Engineer: What surface of the target does this nanobody cover?

Analyst: A patch of pyrrolidone-carboxylate peptidase formed by two helices and the loops beside them. All structures and binding changes here are computed predictions, not laboratory measurements.

Engineer: The target sequence is: MRTLVTGFGPFLTVTDNPSQRLAEGSGRPFEVLEVSYAAADAFLASLDPERFDTLLMLGVAKGRELPTPELYARNWRGDTPDVQGKSLPGPIEPSEPLLIESTLWDPHLLADLEVSLNLHTSLDAGSYLCNYASYRALRMFPKKRIGFLHVPPFEKLPQDRQADLLAAVLQKIEA

The starting nanobody is: QVQLQESGGGLVQPGGSLRLSCAASGTTFTPLPFGWYRQAPGKERELVASILSDAITVYAESVEGRFTISRDNVKNTLYLQMNSLKPEDTAMYYCRDLREESWGQGTQVTVSS

Backbone model:
């Protein structure tokens, strides 16, 4: 099982993004993405489907207390500009359904994460770069295992605890 | 579902050019994302160019500036323009719908004086 992990870099008031630190410390091949539409697209265009089986994308969510699997990505961009100032509100792919389901977070895996790690599933990844990157990845690589995990700020859950939880999640993904 | 067939390979001298074609059949749209791979004798197959949309292309360092990936939605045809060819570009070239796991037969490119 070849797992690639991503995190996001600084944006807005987030000067030290926990998703970057967690990806860097994951023990897997990783990339840190600028919080921009251009960087997300360039990263995805650079991926060789012959070199990975699973893509786990990490991003920070201020309102979460624990790492949170995202069951869906939305076919939507909100109107908040990215770090390059680009604002592209509207459907990502106008002729496609509003929601796409993660290909990583199957019901058995989600049940195990809840029972063993107390991690609960989210149905709404928002409409910013975390959601955009997840949606695009799922559309581009439908035969790969692709999931998004929102992570809380380190002031809500310390880095060492989040690193331990991420290691446990990765072990269950790769079992 | 979508079937891709490579053509346009051949023997060419160093510094020359070739245009590889990838015909898409069984489709109402040109497949995206797609890429061109190559495999030289004794080497692993490598991704040399990919296209996510008409505005988003990525190239391996070894071919950047010399190769151009493109598509023609009217003809349902995908291309790799190869300029300034070198002997190390000698390989079997494959086009691929990056969402799929299957390979075609490829088209041979040989760069030799």
């Amino acid at each position: 099982m070849r797992t690639l992990v991503t995190g996001f870099g600084p944006f807005l008031t987030v000067t030290d993004n926990p998703s970057q630190r967690l990806a860097e410390g994951s023990g897997r091949p990783f990339e840190v993405l600028e919080v921009s539409y251009a960087a997300a697209d360039a990263f995805l265009a650079s991926l060789d489907p012959e070199r990975f089986d699973t893509l786990l994308m990490l991003g920070v969510a201020k309102g979460r207390e624990l790492p949170t699997p995202e069951l869906y990505a939305r076919n939507w961009r909100g109107d908040t500009p990215d770090v390059q100032g680009k604002s592209l509100p509207g459907p990502i792919e106008p002729s496609e359904p509003l929601l796409i389901e993660s290909t990583l977070w199957d019901p058995h895996l989600l049940a195990d994460l809840e029972v063993s790690l107390n991690l609960h599933t989210s149905l709404d990844a928002g409409s910013y770069l975390c959601n955009y990157a997840s949606y695009r990845a799922l559309r581009m690589f439908p035969k790969k295992r692709i999931g998004f995990l929102h992570v809380p700020p380190f002031e809500k859950l310390p880095q060492d605890r989040q690193a331990d939880l991420l290691a446990a999640v990765l072990q269950k993904i790769e079992a | 579902q979508v079937q891709l067939q490579e053509s346009g390979g051949g023997l060419v001298q160093p510094g020359g050019s070739l245009r590889l074609s990838c015909a898409a059949s069984g489709t109402t749209f040109t497949p995206l994302p797609f890429g061109w791979y190559r495999q030289a004798p004794g080497k692993e197959r490598e991704l040399v160019a990919s296209i996510l949309s008409d505005a988003i292309t990525v190239y391996a360092e070894s071919v950047e500036g010399r190769f151009t990936i493109s598509r023609d939605n009217v003809k349902n045809t995908l291309y790799l323009q190869m300029n300034s060819l070198k002997p190390e570009d000698t390989a079997m070239y494959y086009c691929r719908d990056l969402r799929e796991e299957s390979w075609g037969q490829g088209t041979q490119v040989t760069v030799s004086s």

Numbering is sequential along each chain, with no antibody scheme. What does Arg99Thr in CDR3 do?

Analyst: Predicted binding is far weaker. Binder Arg99 lies against target Met140 and Pro142, and with threonine the nanobody has no reliable placement. Losing the long side chain may cost packing that this design depends on. The start remains the baseline.

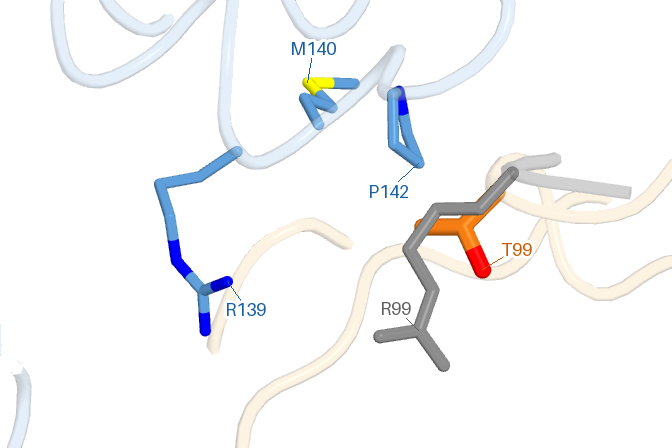
Arg99Thr beside target Arg139, Met140 and Pro142, with the old side chain gray, the new one orange and target residues blue. The close-ups each come from a single predicted structure, whose polar contacts are dashed; the description keeps to bonds found in a majority of the models.

Engineer: And Arg96Lys + Leu98Ser, in the same loop?

Analyst: Predicted affinity falls sharply, so both are dropped. Binder Arg96 forms a salt bridge with target Glu50, and binder Leu98 rests on target Pro49. The mutant's position is uncertain. Lysine keeps the charge with less reach, while serine gives up nonpolar surface, so either could be responsible.

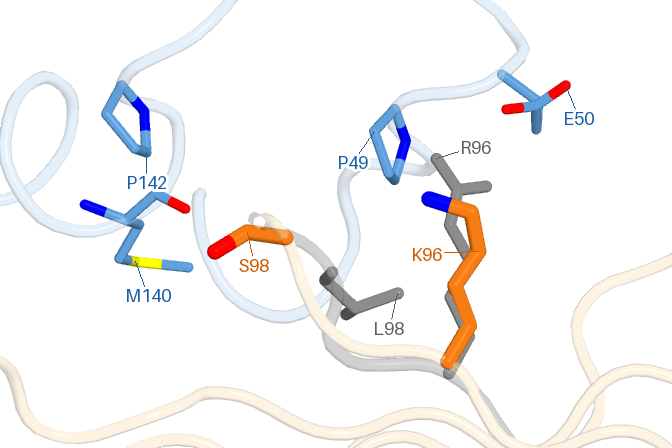
Arg96Lys + Leu98Ser overlaid on the earlier pose, near target Pro49 and Glu50.

Engineer: What about Leu52Asp in CDR2, with Arg99Lys + Glu100Val?

Analyst: The set is predicted to be very harmful and is discarded. In the baseline, binder Leu52 touches target Asp41, Ala45 and Met140, and binder Glu100 pairs with target Lys143. No dependable pose emerges, but plausible costs include an acid facing Asp41, a lost salt bridge and altered packing at binder position 99.

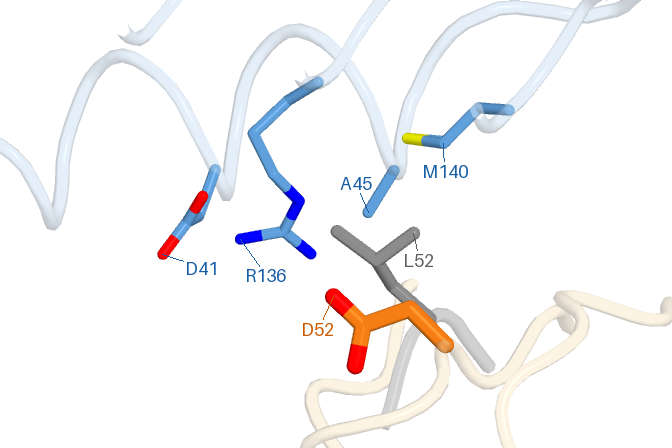
Leu52Asp overlaid on the earlier pose, among target Asp41, Ala45, Arg136 and Met140.

Engineer: How does Leu52Met fare?

Analyst: It is predicted to bind more tightly and becomes the baseline. Methionine keeps the contacts with target Ala45 and Met140 while leaving Asp41 in this pose. Its flexible, nonpolar chain may fit more easily between the helices.

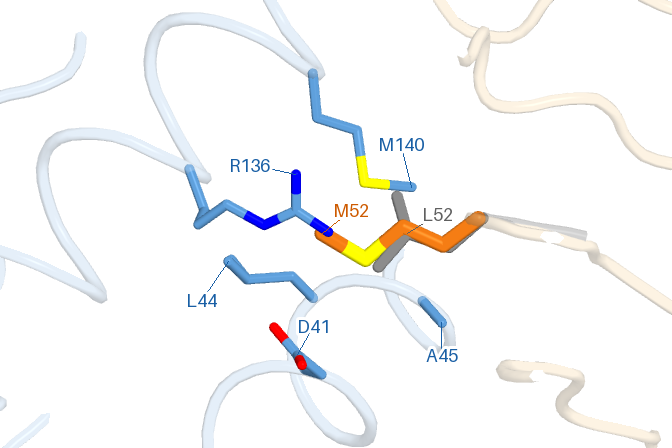
Leu52Met with target Asp41, Leu44, Ala45 and Met140.

Engineer: What happens with Pro33Asn + Val58Ile, in CDR1 and CDR2?

Analyst: Predicted binding is much weaker, and neither stays. Binder Pro33 sits against target Met140, and binder Val58 against target Ala42, Ala45 and Ser46. The mutant cannot be placed with confidence. Isoleucine might crowd that helix, though the asparagine could also matter.

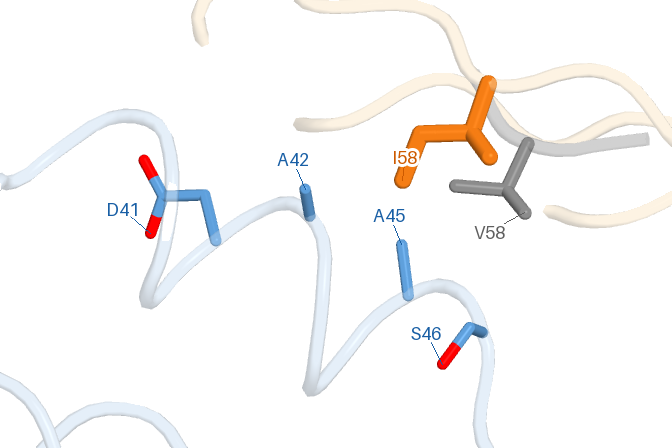
Val58Ile beside target Ala42, Ala45 and Ser46.

Engineer: And Val58Ser?

Analyst: Predicted affinity rises, so serine is carried forward. Where valine touches target Ala42, Ala45 and Ser46, serine touches only Ala45. A smaller side chain may let the surrounding binder settle better against the helix, even with less contact of its own.

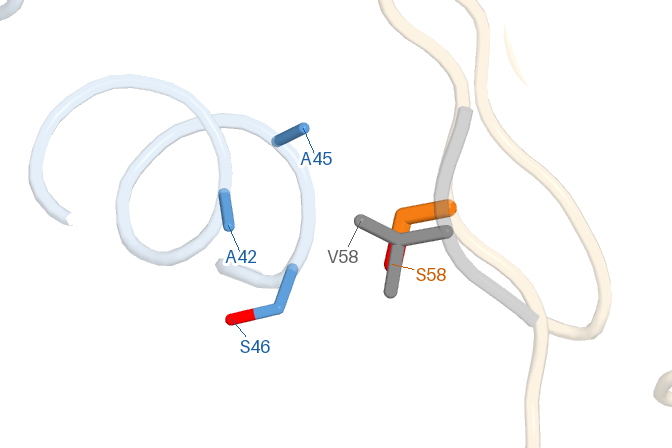
Val58Ser beside target Ala42, Ala45 and Ser46.

Engineer: What of Pro33Lys + Ile56Val?

Analyst: The pair is predicted to be beneficial and joins the baseline. Instead of proline's contact with target Met140, lysine hydrogen-bonds to the backbone of target Leu44, Ala45 and Leu47 and lies against Ala45 and Phe141. Exposed carbonyls at a helix end suit an ammonium group, a likely but unisolated source of the gain. In CDR2, valine retains isoleucine's contact with target Asp41. Binder Leu32 also reaches target Arg139, and binder Ser58 reaches target Ser46.

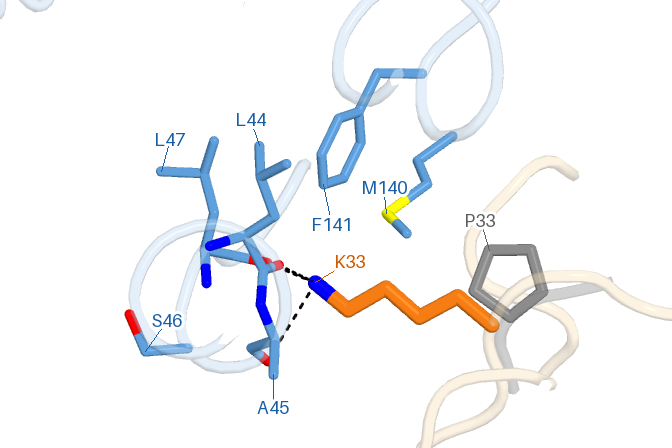
Pro33Lys among target Leu44, Ala45, Leu47, Met140 and Phe141.

Engineer: How about Leu32Met + Met52Leu + Asp54Asn, across those two loops?

Analyst: That design is predicted to bind far more weakly and is set aside. It alters binder Leu32's contact with target Arg139 and binder Met52's with target Asp41, Ala45 and Met140. It also neutralizes binder Asp54, which pairs with target Arg136 but lies near the like-charged Asp41. With no trustworthy new pose, the cause is unresolved.

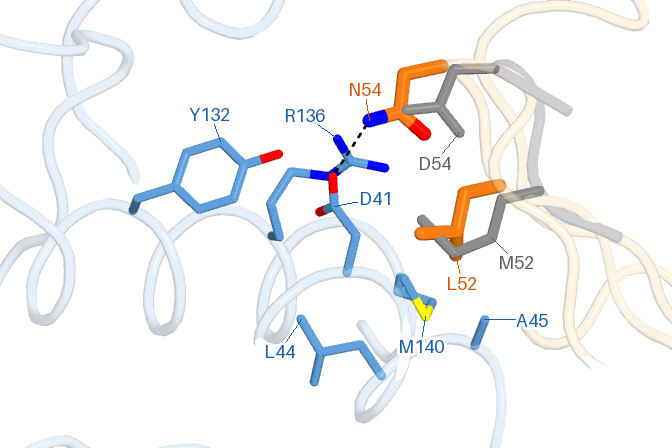
Met52Leu + Asp54Asn near target Asp41, Ala45, Arg136 and Met140.

Engineer: And Leu32Glu + Arg96Gly + Leu98Phe?

Analyst: Together they are predicted to be strongly deleterious, so the baseline holds. Glutamate leaves target Arg139 to pair with Arg136 and touch Met140, but approaches the target's acidic Glu93. Glycine loses the salt bridge to target Glu50, although binder Arg45 picks one up. Phenylalanine keeps target Pro49 and adds Phe141. Meanwhile, binder Arg99 loses target Met140. Repulsion and lost CDR3 contacts may outweigh the additions.

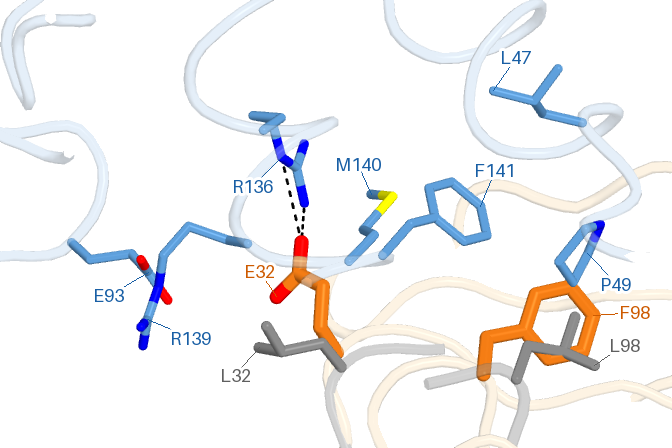
Leu32Glu + Leu98Phe with target Pro49, Glu93, Arg136 and Phe141.

Engineer: What does Arg99Glu do?

Analyst: Predicted affinity falls steeply, and the mutation is dropped. The arginine covers target Met140 and Pro142 and hydrogen-bonds to the backbone of target Arg139, despite their shared charge. Glutamate only grazes target Pro142 and Lys143. A carboxylate probably suits neither the nonpolar surface nor a backbone carbonyl.

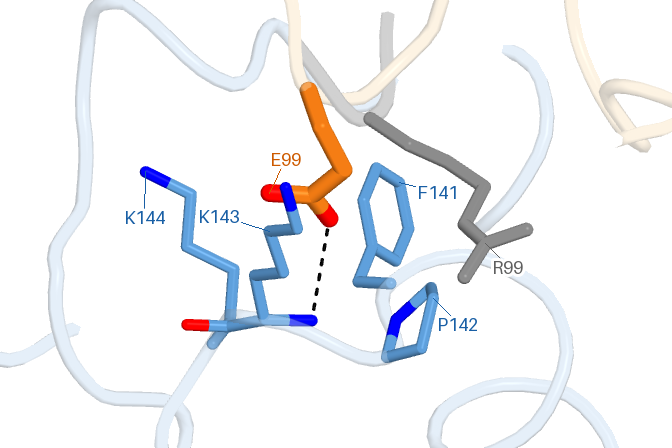
Arg99Glu near target Pro142 and Lys143, with the old binder overlaid on the new pose.

Engineer: And Ser58Ile, back in CDR2?

Analyst: It is predicted to bind much more weakly, so serine stays. Serine fits against target Ala45 and Ser46, whereas isoleucine leaves the pose uncertain. Crowding would explain this, along with the earlier isoleucine design and serine's advantage over valine.

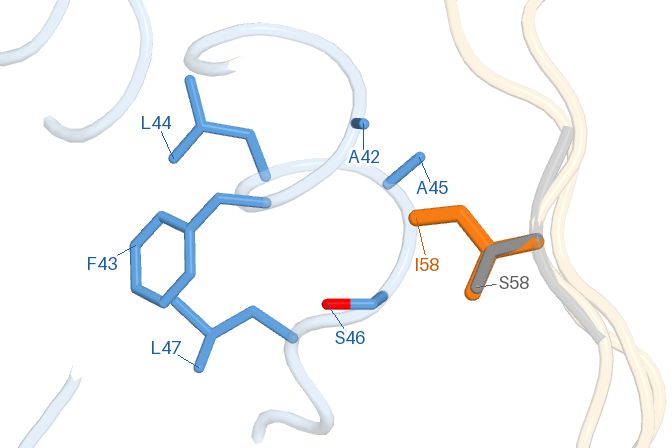
Ser58Ile overlaid on the earlier pose, along target Ala42 through Leu47.

Engineer: What about Leu98Met + Arg99Thr + Glu101Leu in CDR3?

Analyst: The combination is predicted to be helpful and becomes the baseline. Methionine keeps the contact with target Pro49, and binder Leu101 adds Pro49 to glutamate's contact with target Lys143. Threonine still covers target Met140 and Pro142, bonds to the backbone of Met140 instead of Arg139, and removes a positive charge near Arg139. Binder Glu100 gains a backbone hydrogen bond with target Lys143. Arg99Thr alone is predicted to be very harmful in the starting design, so its effect apparently depends on its surroundings.

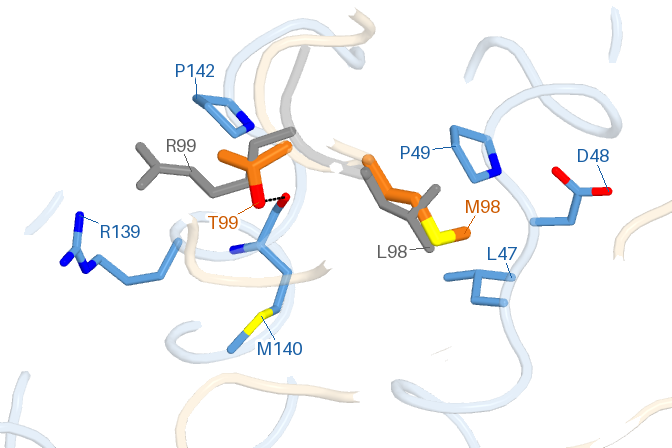
Leu98Met + Arg99Thr with target Pro49, Arg139, Met140 and Pro142.

Engineer: How does Leu32Thr + Met52Ile compare?

Analyst: It is predicted to be neutral and is not adopted. Threonine gives up target Arg139 and Met140, while binder Pro31 moves against Arg139. Isoleucine keeps target Ala45 and Met140, trading Leu44 for Asp41. Binder Asp54 loses both its salt bridge and its like-charged neighbor. These shifts may cancel.

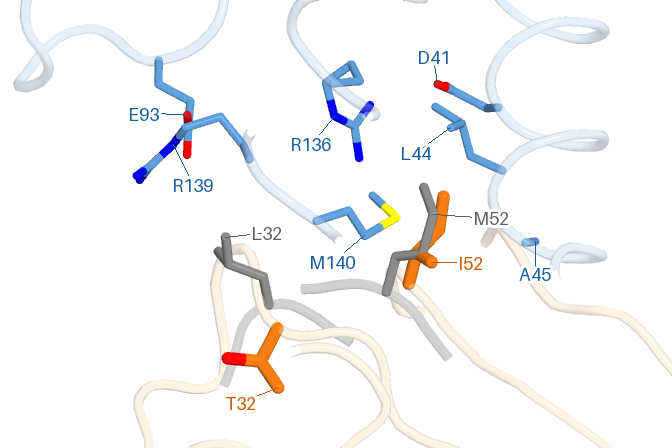
Leu32Thr + Met52Ile among target Asp41, Ala45, Arg139 and Met140.

Engineer: And Glu100Asp in CDR3?

Analyst: Predicted binding is about the same, so glutamate stays. Either acid makes a salt bridge and a backbone hydrogen bond with target Lys143, whose flexibility probably accommodates both lengths.

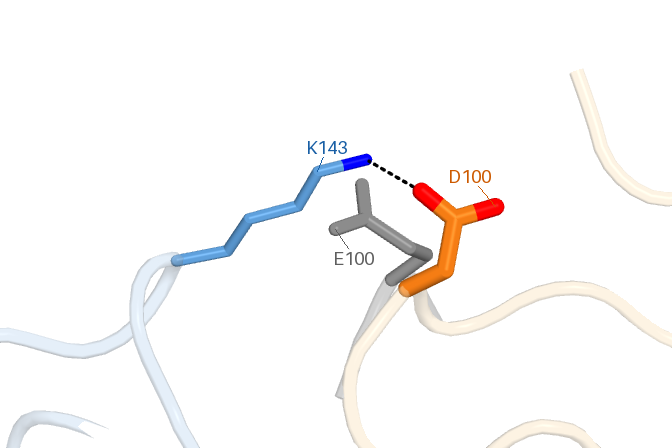
Glu100Asp beside target Lys143.

Engineer: What does Asp54Asn do alone?

Analyst: It is predicted to be harmless, with no gain to carry forward. Asparagine loses the salt bridge to target Arg136 but replaces repulsion from target Asp41 with a hydrogen bond, apparently an even trade.

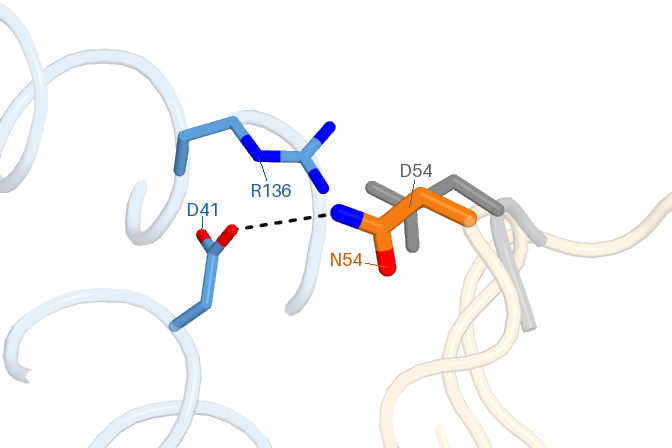
Asp54Asn with target Asp41 and Arg136.

Engineer: And Met52Leu + Ser53Asp + Asp54Asn, all in CDR2?

Analyst: Predicted binding is stronger, making this the baseline. Binder Ser53 has no consistent contact, but aspartate there pairs with target Arg136, despite nearby target Glu93. Asparagine hydrogen-bonds to target Asp41, and leucine adds Asp41 to methionine's contacts with target Leu44, Ala45 and Met140. Moving the acid along by one position seems to preserve the salt bridge while relieving repulsion from Asp41, though Ser53Asp is not isolated.

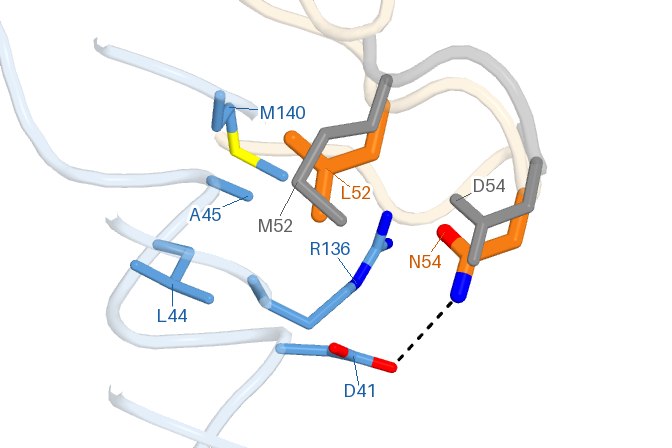
Met52Leu + Asp54Asn among target Asp41, Leu44, Ala45, Arg136 and Met140.

Engineer: What about Thr28Leu + Pro31Arg + Phe34Met in CDR1?

Analyst: Predicted affinity is essentially unchanged, and the baseline stands. None of these positions consistently touches the target before or after, which probably explains their tolerance.

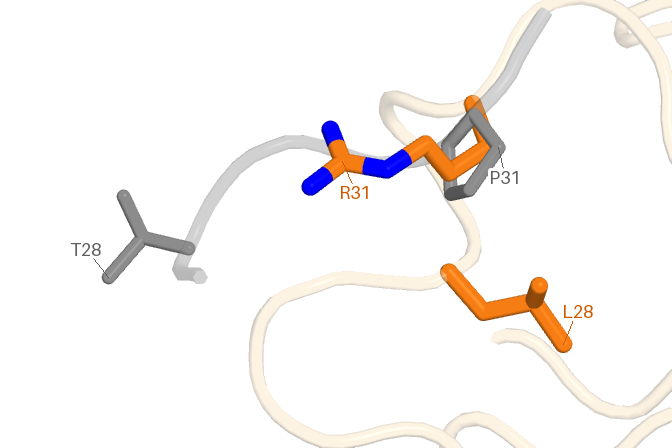
Thr28Leu + Pro31Arg, with no target residue close enough to draw.

Engineer: And Glu100Asp on this baseline?

Analyst: It is predicted to be neutral, and glutamate is retained. Aspartate keeps the backbone hydrogen bond with target Lys143 but loses the salt bridge, suggesting that this charge pair contributes little here.

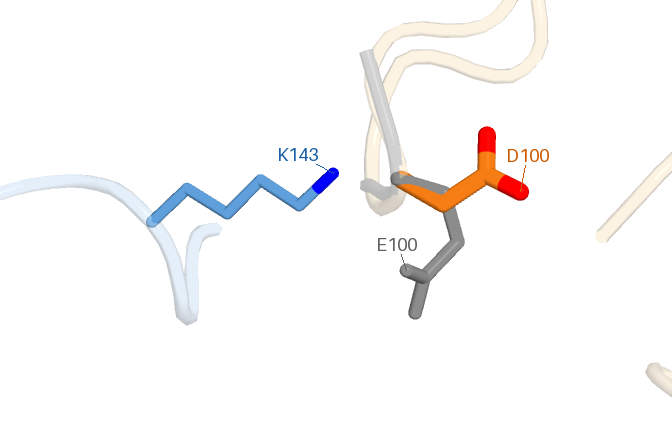
Glu100Asp with target Lys143.

Engineer: Which design is best overall?

Analyst: The one carrying Pro33Lys + Ser53Asp + Asp54Asn + Ile56Val + Val58Ser + Leu98Met + Arg99Thr + Glu101Leu, with position 52 back at leucine. It is predicted to bind far more tightly than the start, with a confidently modelled interface.

Its sequence is: QVQLQESGGGLVQPGGSLRLSCAASGTTFTPLKFGWYRQAPGKERELVASILDNAVTSYAESVEGRFTISRDNVKNTLYLQMNSLKPEDTAMYYCRDMTELSWGQGTQVTVSS

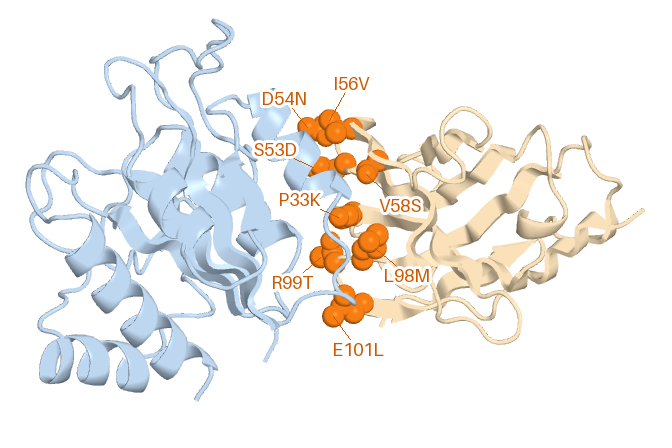
The final complex, with the target pale blue, the binder pale orange and side chains that differ from the start as orange spheres.

Engineer: So what does this target want from a binder?

Analyst: The predictions favor lysine at binder position 33, bonding to the backbone of target Leu44, Ala45 and Leu47, and a nonpolar residue at binder position 52, over target Ala45 and Met140. In CDR2 they also favor a small residue at 58, an acid at 53 facing target Arg136, and a neutral hydrogen-bond donor at 54 facing target Asp41.

In CDR3, they favor arginine at 96 against target Glu50, nonpolar side chains at 98 and 101 around target Pro49 and, in that company, threonine at 99 on target Met140 and Pro142. Binder framework residues Tyr37, Leu47 and Trp103 cover target Asp48 and Glu50, but are never varied. Many of these preferences come from grouped mutations, so they are best treated as combinations. The clearest things to avoid are isoleucine's bulk at binder position 58 and glutamate at 99.